# Substitutions in a minibinder against an XRE family transcriptional regulator

The target was an XRE family transcriptional regulator from Niallia.

Target sequence: MDSISNVIGKNLENLRKSRGYSLDKAAELTGVSKAMLAQIEKGKSNPTVSTLWKIAMGLQVSFSYFMTENATTVKKVRFKDIEPFKDDSNHYRLFSLFPYHPEKKFEVYTVELDAKTEHFSEKHAGEEYVFVGEGNIAIVIGEDKYHLEKGDALSFTSNRDHMYINTGDELATIFVLIYYPE

Starting binder sequence: RRRRPGGYFESPLDYLEWLLEEAYDFLREMRREGADSDLIWRMERFIVLLINLVQEYRRRERASR

Predicted starting complex, target first:
């Protein structure tokens, strides 16, 4: 079982070499020293958020690229084992079912939205596919409002601000796939 | 102030938990400074990934005992 430092290092080295970059060139593109990049590649450094940011921006990949381990052919995810990301209201809960992978270019979530709750999202990259598992919701995109009930789905490009609204009196559960076409 | 980064952590889990806290701090600063919404989105998704990884490494440690 590889340590996360080894995972980051292997992914950085593979990315750099697949693009034909020397450590000198990668240092130029990222603003991270050649020495630091070398230590990261060897799994001997634990990079900060700031360092990962510089590398991701300089090499034009997602922040998640470096954290990705080799996929198996079958992966079972147990919902009860997932710790959610919660917004400040604690009425919107985001459960990562399948995190972003650069080769697959998508991520999948379960979203729980408490009764009568609105969740605003500013525009971002990606194509969003929403499926209602339980409850009734509305999705607002620009001036348009789309009502969805159990079993319904909606897809849209996330390049505009959008809002999720639980219009019902009970918890709503939706599934969201976000695809990044690049 | 705290020493960090690139330093030695006792376990991969300790590093990931530290990185998660740093990422939350980074996100708060991005919001305070009015960073571009796509960049905020990307940092939020990175935090979600880190939450997942912390849980995965906790599970691995339990399974390895």
């Amino acid at each position: 079982m590889d340590s996360i430092s080894n995972v980051i290092g292997k992914n950085l080295e593979n990315l750099r070499k697949s693009r034909g970059y020397s450590l000198d060139k990668a240092a130029e593109l990222t603003g991270v020293s050649k020495a630091m990049l070398a230590q990261i590649e060897k799994g001997k450094s634990n990079p900060t958020v700031s360092t990962l940011w510089k590398i991701a921006m300089g090499l034009q990949v997602s922040f998640s690229y470096f954290m990705t381990e080799n996929a198996t052919t079958v992966k079972k995810v147990r919902f009860k084992d997932i710790e959610p990301f919660k917004d400040d209201s604690n009425h919107y809960r985001l459960f990562s079912l399948f995190p972003y992978h650069p080769e697959k270019k998508f991520e999948v979530y379960t979203v729980e939205l408490d009764a009568k709750t609105e969740h605003f999202s500013e525009k971002h990259a990606g194509e969003e596919y929403v499926f209602v598992g339980e409850g009734n919701i509305a999705i607002v995109i620009g001036e348009d409002k789309y009502h969805l009930e159990k079993g319904d789905a909606l897809s849209f490009t996330s390049n505009r601000d959008h809002m999720y609204i639980n219009t019902g009196d009970e918890l709503a559960t939706i599934f969201v796939l976000i695809y990044y076409p690049e | 102030r705290r020493r960090r980064p690139g330093g030695y952590f006792e376990s991969p889990l300790d590093y990931l938990e530290w990185l998660l806290e740093e990422a939350y701090d980074f996100l708060r600063e991005m919001r305070r400074e009015g960073a571009d919404s796509d960049l905020i989105w990307r940092m939020e998704r990175f935090i979600v990934l880190l939450i997942n990884l912390v849980q995965e490494y906790r599970r691995r440690e339990r399974a390895s005992r």

All structures and outcomes described here were computed, and none rests on a binding measurement.

1. The starting design, which served as the first template, received A23→P/Y57→H and became a poorer predicted binder. A23, in the binder's first helix, had grazed target V49, while Y57, in the second, had hydrogen-bonded to target E69. The variant could not be placed reliably on the target. Proline within a helix removes a backbone hydrogen bond and is a plausible cause, but its effect was not separated from that of the histidine.

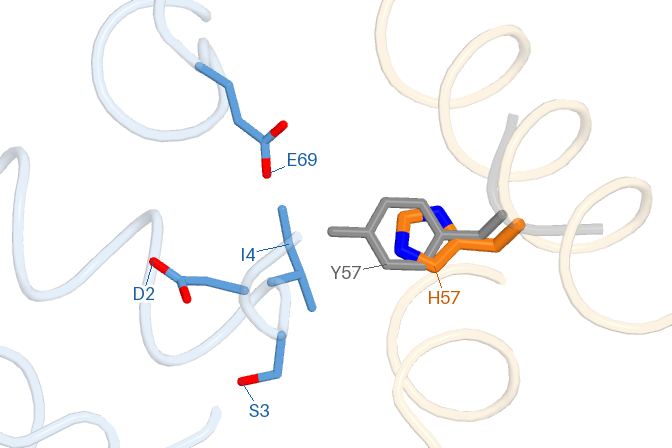
Y57→H near target D2, S3, I4 and E69, with the old side chain in gray, the new one in orange and target residues in blue. In every panel, a dashed line is a polar contact in that particular model; a bond that most other predictions lack is treated as absent in the text.

2. M30→Q left predicted binding about the same. The methionine, in the first helix, had rested against target W53, whereas the more polar glutamine found no lasting partner. Binder M43 also lost touch with W53, and binder V48 reached target S96. The methionine contact thus appeared dispensable.

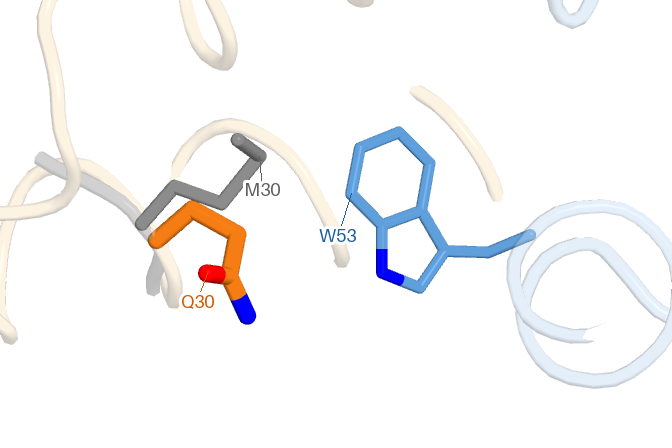
M30→Q beside target W53.

3. S37→Y/L49→M, both in the second helix, performed on a par with the template in silico. Tyrosine lay against target E122 and K123 but gave up the serine's hydrogen bond to the K123 backbone. Methionine kept the leucine's contacts with target S64 and M67 and lost the one with P99.

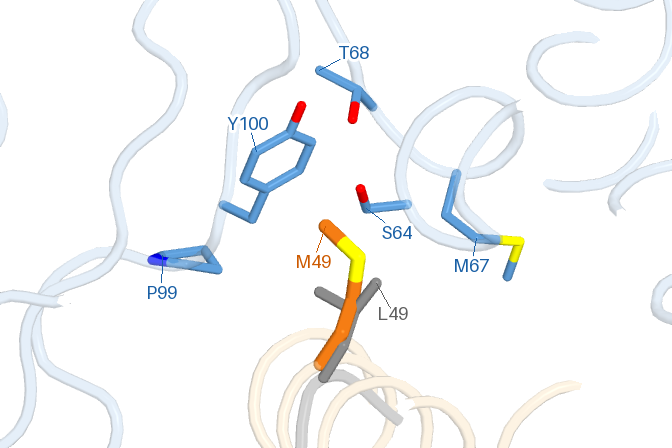
L49→M among target S64, M67, T68, P99 and Y100.

4. With Y15→N/L16→V/Y57→W, the design underperformed by a wide margin in silico, and no dependable complex emerged. In the template's first helix, Y15 had covered target I4, N46 and P47 and hydrogen-bonded to the P47 backbone, with L16 also touching I4. Shrinking both residues probably stripped nonpolar surface from this patch, although the tryptophan, replacing a partner of target E69, may have contributed.

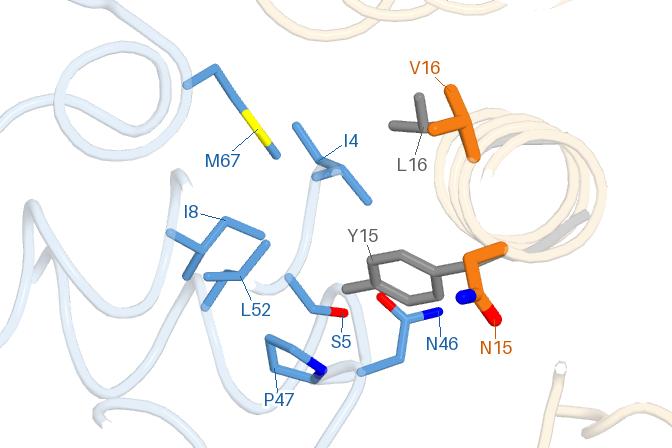
Y15→N/L16→V with target I4, S5, I8, N46, P47, L52 and M67.

5. The single substitution W41→F made no appreciable difference to the prediction. Phenylalanine preserved this second-helix position's contacts with target H124 and I178 but, lacking the indole NH, could not hydrogen-bond to target Y180. Binder Q55 gained a hydrogen bond to target E83. A smaller aromatic ring seemed sufficient here.

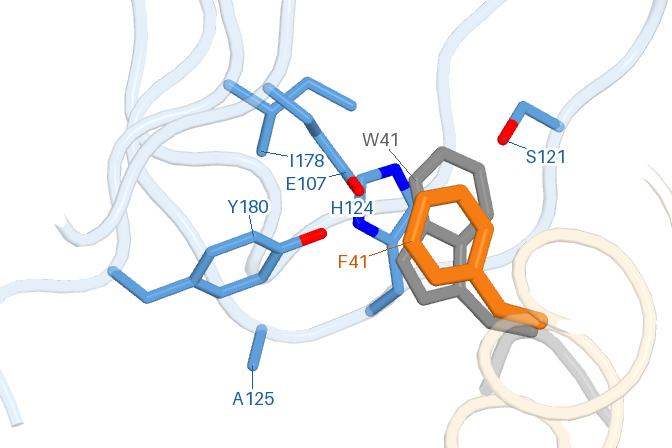
W41→F with target E107, S121, H124, A125, I178 and Y180.

6. G7→L, in the binder's N-terminal loop, was likewise neutral in silico. Both residues hydrogen-bonded to target N46 through their backbone, an interaction that needs no particular side chain, and the leucine added no contact of its own.

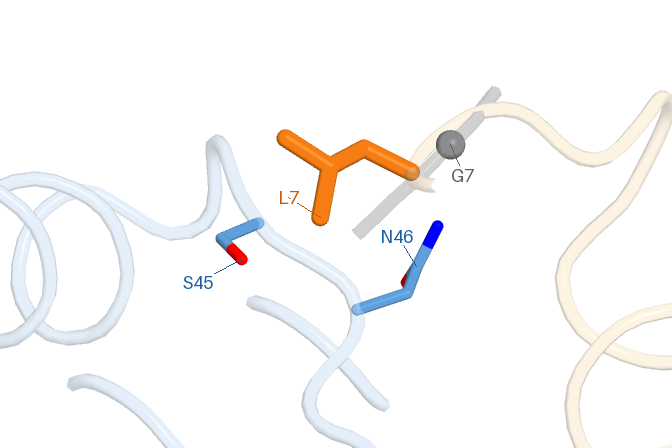
G7→L beside target S45 and N46.

7. The P5→S/L49→Q variant roughly matched the template as a predicted binder. Loop residue P5 had had no consistent partner, and serine only brushed target T48. Glutamine at 49 stayed against target S64 and M67, lost P99, and formed hydrogen bonds with S64, including its backbone. These bonds may have compensated for the reduced nonpolar contact.

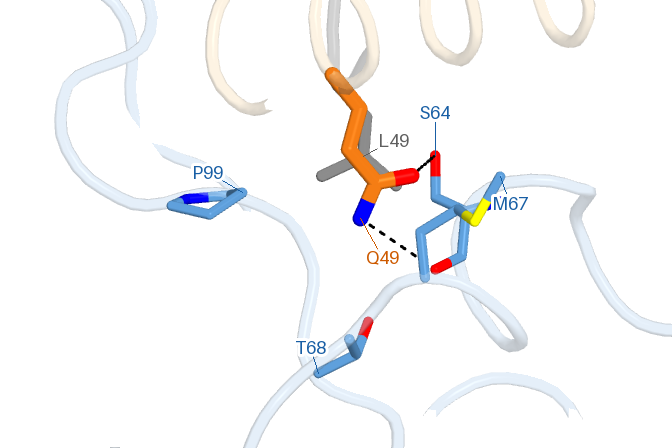
L49→Q with target S64, M67, T68 and P99.

8. P5→H/E22→I/R60→I gave a poorer predicted binder, whose position on the target was uncertain. In the template, first-helix E22 had lain against target T48 and V49 and hydrogen-bonded to the V49 backbone. R60, late in the second helix, had touched target M1 and formed a salt bridge with E69. Isoleucine side chains can supply neither polar interaction, but the loss could not be assigned to any one of the three substitutions.

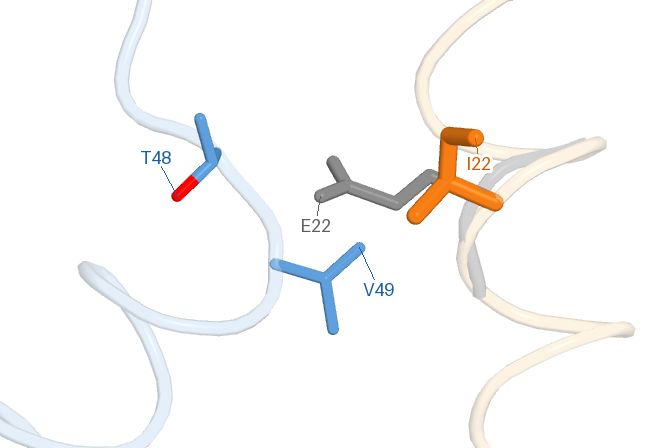
E22→I beside target T48 and V49.

9. Y15→F/I47→V/R60→Y also underperformed in silico and yielded no trustworthy binding geometry. Phenylalanine lacks the hydroxyl with which Y15 could bond to the target P47 backbone. Valine shortened a second-helix side chain that had touched target F85, and tyrosine removed the charge facing target E69. Positions 15 and 60 had each now changed in two unfavorable variants, though never alone.

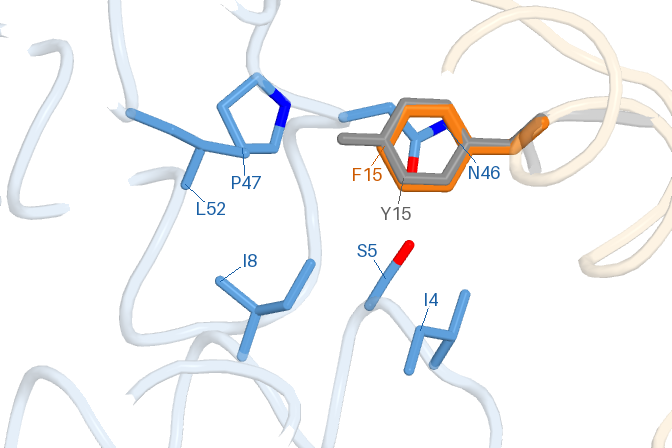
Y15→F with target I4, S5, I8, N46, P47 and L52.

10. Predicted binding held level after L19→T/R45→L. First-helix L19 had nestled against target T48, V49 and L52, whereas the smaller threonine only skimmed V49 and M67. In the second helix, position 45 exchanged target Y109 for Y180. Binder Y15 and L50 both gained contact with target M67, perhaps offsetting these changes and the contacts lost at binder G7, S37 and I47.

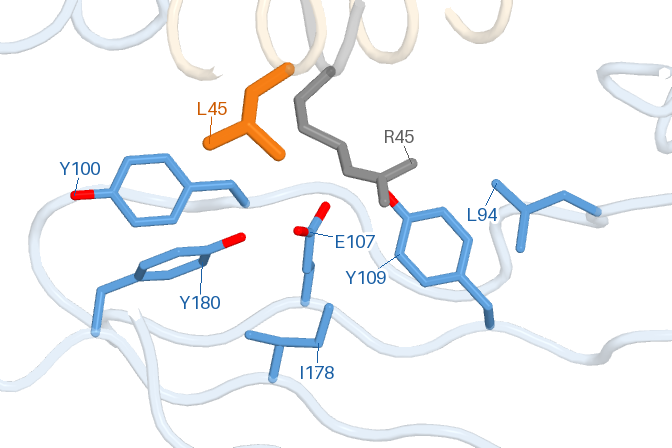
R45→L with target L94, Y100, E107, Y109, I178 and Y180.

11. P12→E/W41→H/R45→K neither outperformed nor underperformed the template in silico. In the first helix, glutamate kept the proline's contact with target S3 and added I4, hydrogen-bonding to its backbone. Histidine retained target H124 and the bond to Y180 but no longer reached I178, while lysine stayed against Y109. The salt bridge between binder R60 and target E69 disappeared, suggesting that it was not essential.

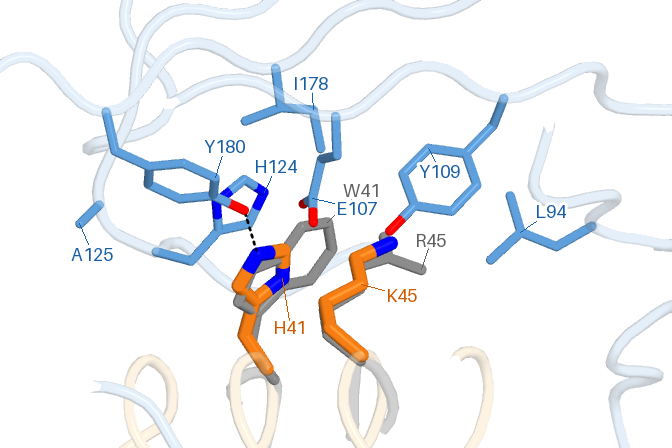
W41→H/R45→K with target L94, E107, Y109, H124, A125, I178 and Y180.

12. For W18→R/F46→D/Y57→V, the predicted outcome was again little changed. Position 18, in the first helix, traded contact with target T48 for a hydrogen bond to the N46 backbone. Aspartate at 46, in the second, kept target F63 but lost M67, and valine at 57 engaged nothing consistently. Binder E10, L50 and R59 found new partners as G7, F9 and S37 lost contacts. Such rearrangement may explain why a charge was tolerated beside a nonpolar patch. The bond from Y57 to target E69 also appeared expendable.

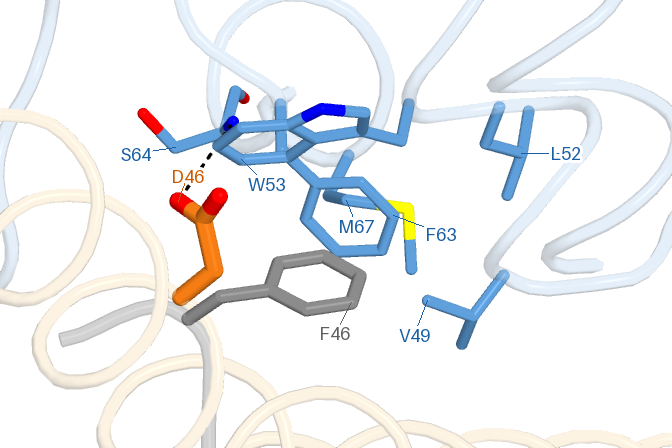
F46→D with target V49, L52, W53, F63, S64 and M67.

13. L49→F outperformed the template in silico and replaced it. Phenylalanine touched the same target residues as leucine, namely S64, M67 and P99. Around it, binder L19 and L50 gained contact with target M67, and binder F46 with target S64. Since methionine and glutamine had brought no gain in their combinations, the broad, rigid ring probably filled this site better and helped seat both helices.

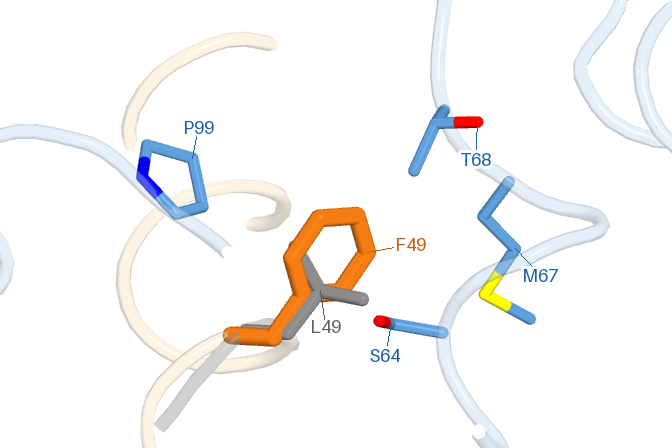
L49→F with target S64, M67, T68 and P99.

14. Adding G6→A/E22→D produced a better predicted binder, which became the template. Alanine made a glancing contact with target T48, where the loop glycine had had no regular partner. Aspartate gave up T48 but kept both the contact with target V49 and the hydrogen bond to its backbone. A shorter carboxylate side chain may make that bond with less loss of freedom, and alanine may have stiffened the loop, but the contacts alone did not explain the gain.

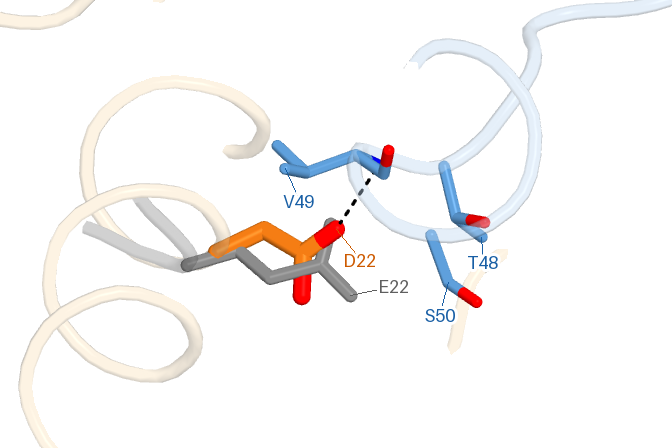
E22→D with target T48, V49 and S50.

15. M43→E underperformed in silico and was not retained. The methionine, in the second helix, had lain against target V49 and F63. Glutamate lost both and hydrogen-bonded to target W53 instead, while binder L39 parted from target M57. One hydrogen bond apparently could not repay the lost packing and the cost of placing a carboxylate among nonpolar groups.

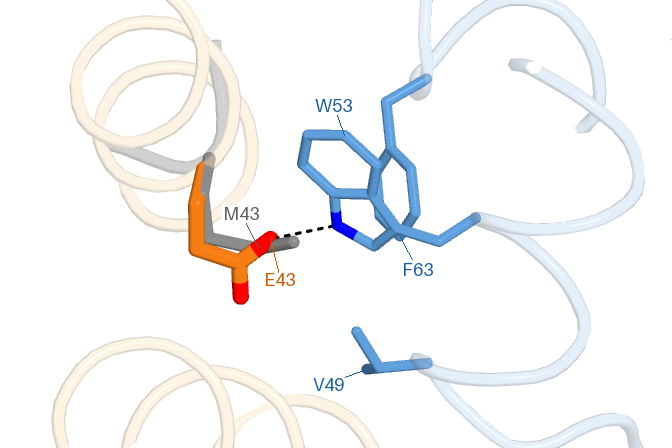
M43→E among target V49, W53 and F63.

16. Three second-helix substitutions, L39→D/V48→I/I51→R, together outperformed the template in silico and were carried forward. Position 39 shifted from target M57 to W53, and position 48 from target F85 to L94. Where I51 had merely touched target E83, arginine formed a salt bridge with it and hydrogen-bonded to the P84 backbone. Binder N52 gained a bond to target S96, and binder P12 lost target S3. Charge pairing was a reasonable explanation, though the arginine was never tested alone.

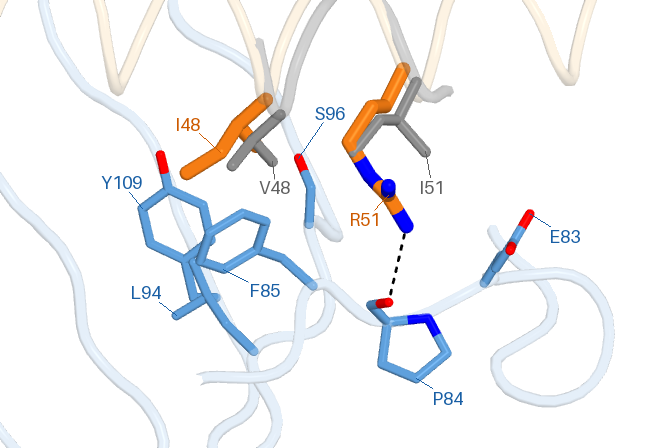
V48→I/I51→R with target E83, P84, F85, L94, S96 and Y109.

17. F9→M/W18→Q/M43→L was a poorer predicted binder, so the template stood. Methionine at loop position 9 extended the contact with target N46 to K44 and S45. However, glutamine lost the tryptophan's hold on target T48, and leucine kept only F63 of the three target residues that M43 had touched, losing V49 and W53. Binder D22 lost its bond to the target V49 backbone, and L16 and F26 also shed contacts, despite gains at S37, D38 and R45. Replacing W18 had been tolerated in step 12, so this result and step 15 pointed tentatively to M43.

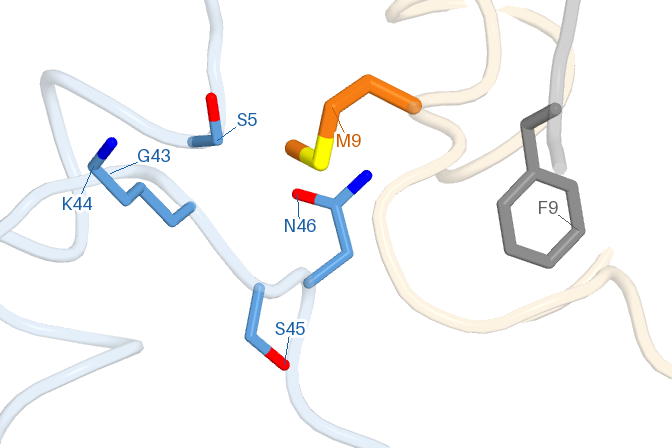
F9→M with target S5, G43, K44, S45 and N46, the old binder laid onto the new pose.

18. R4→E/P5→V/P12→S outperformed the template in silico and was kept. Loop positions 4 and 5, previously unengaged, both met target M36, and the E4 backbone hydrogen-bonded to target T48 and T51. Binder R3 and A6 added backbone bonds to target T48 and N46, respectively. Serine at 12 touched target I4 and bonded to its backbone, as glutamate had without net gain in step 11. The improvement therefore probably came from the loop settling along the target, although no substitution was isolated.

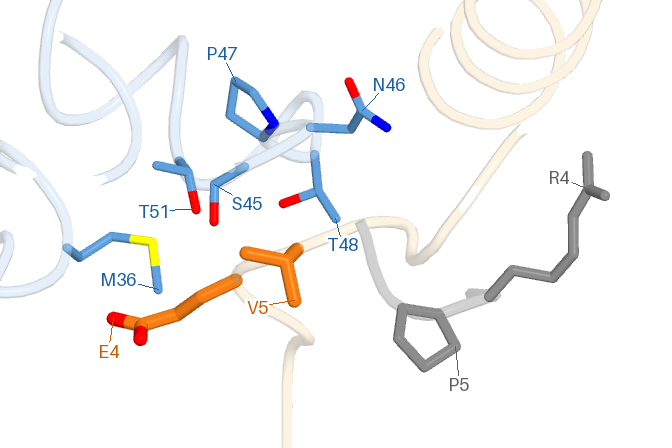
R4→E/P5→V with target M36, S45, N46, P47, T48 and T51, the old binder laid onto the new pose.

The design from step 18 was the best overall, a far better predicted binder than the start, with a confidently modelled interface. It carried R4→E/P5→V/G6→A/P12→S/E22→D/L39→D/V48→I/L49→F/I51→R.

Final binder sequence: RRREVAGYFESSLDYLEWLLEDAYDFLREMRREGADSDDIWRMERFIIFLRNLVQEYRRRERASR

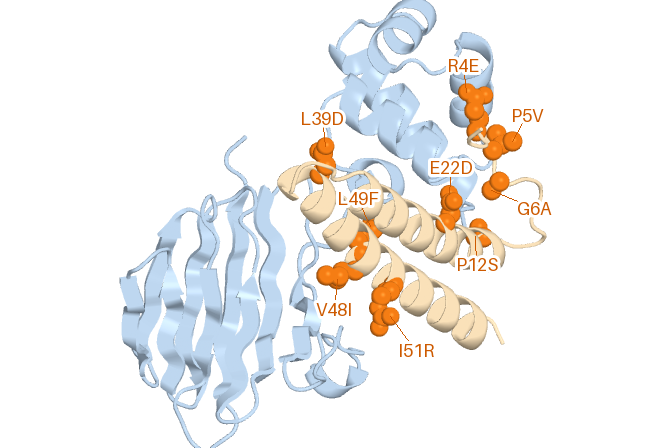
The final complex, with the target in pale blue, the binder in pale orange and side chains that differ from the start as orange spheres.

The predictions favored a binder that covered target V49, L52, W53, F63 and M67 with nonpolar side chains, supplied by binder L19, F26, M43, F46, F49, L50 and L53. The clearest preferences, each tested by a single substitution, were for phenylalanine over leucine at binder position 49 and methionine over glutamate at 43. Binder positions 30 and 41 were more forgiving.

Beside this core, the predictions favored hydrogen bonds along target N46 to T51, made by the backbone of the binder's N-terminal loop, a tyrosine at 15 and a short acidic residue at 22. Arginine at binder position 51, near target E83, belonged to a favorable combination, but its salt bridge did not persist in the final model. The computed results argued against a charge at binder position 43 and, less firmly because other substitutions accompanied them, against proline at 23, isoleucine at 22, leucine at 43, and replacement of Y15 or R60.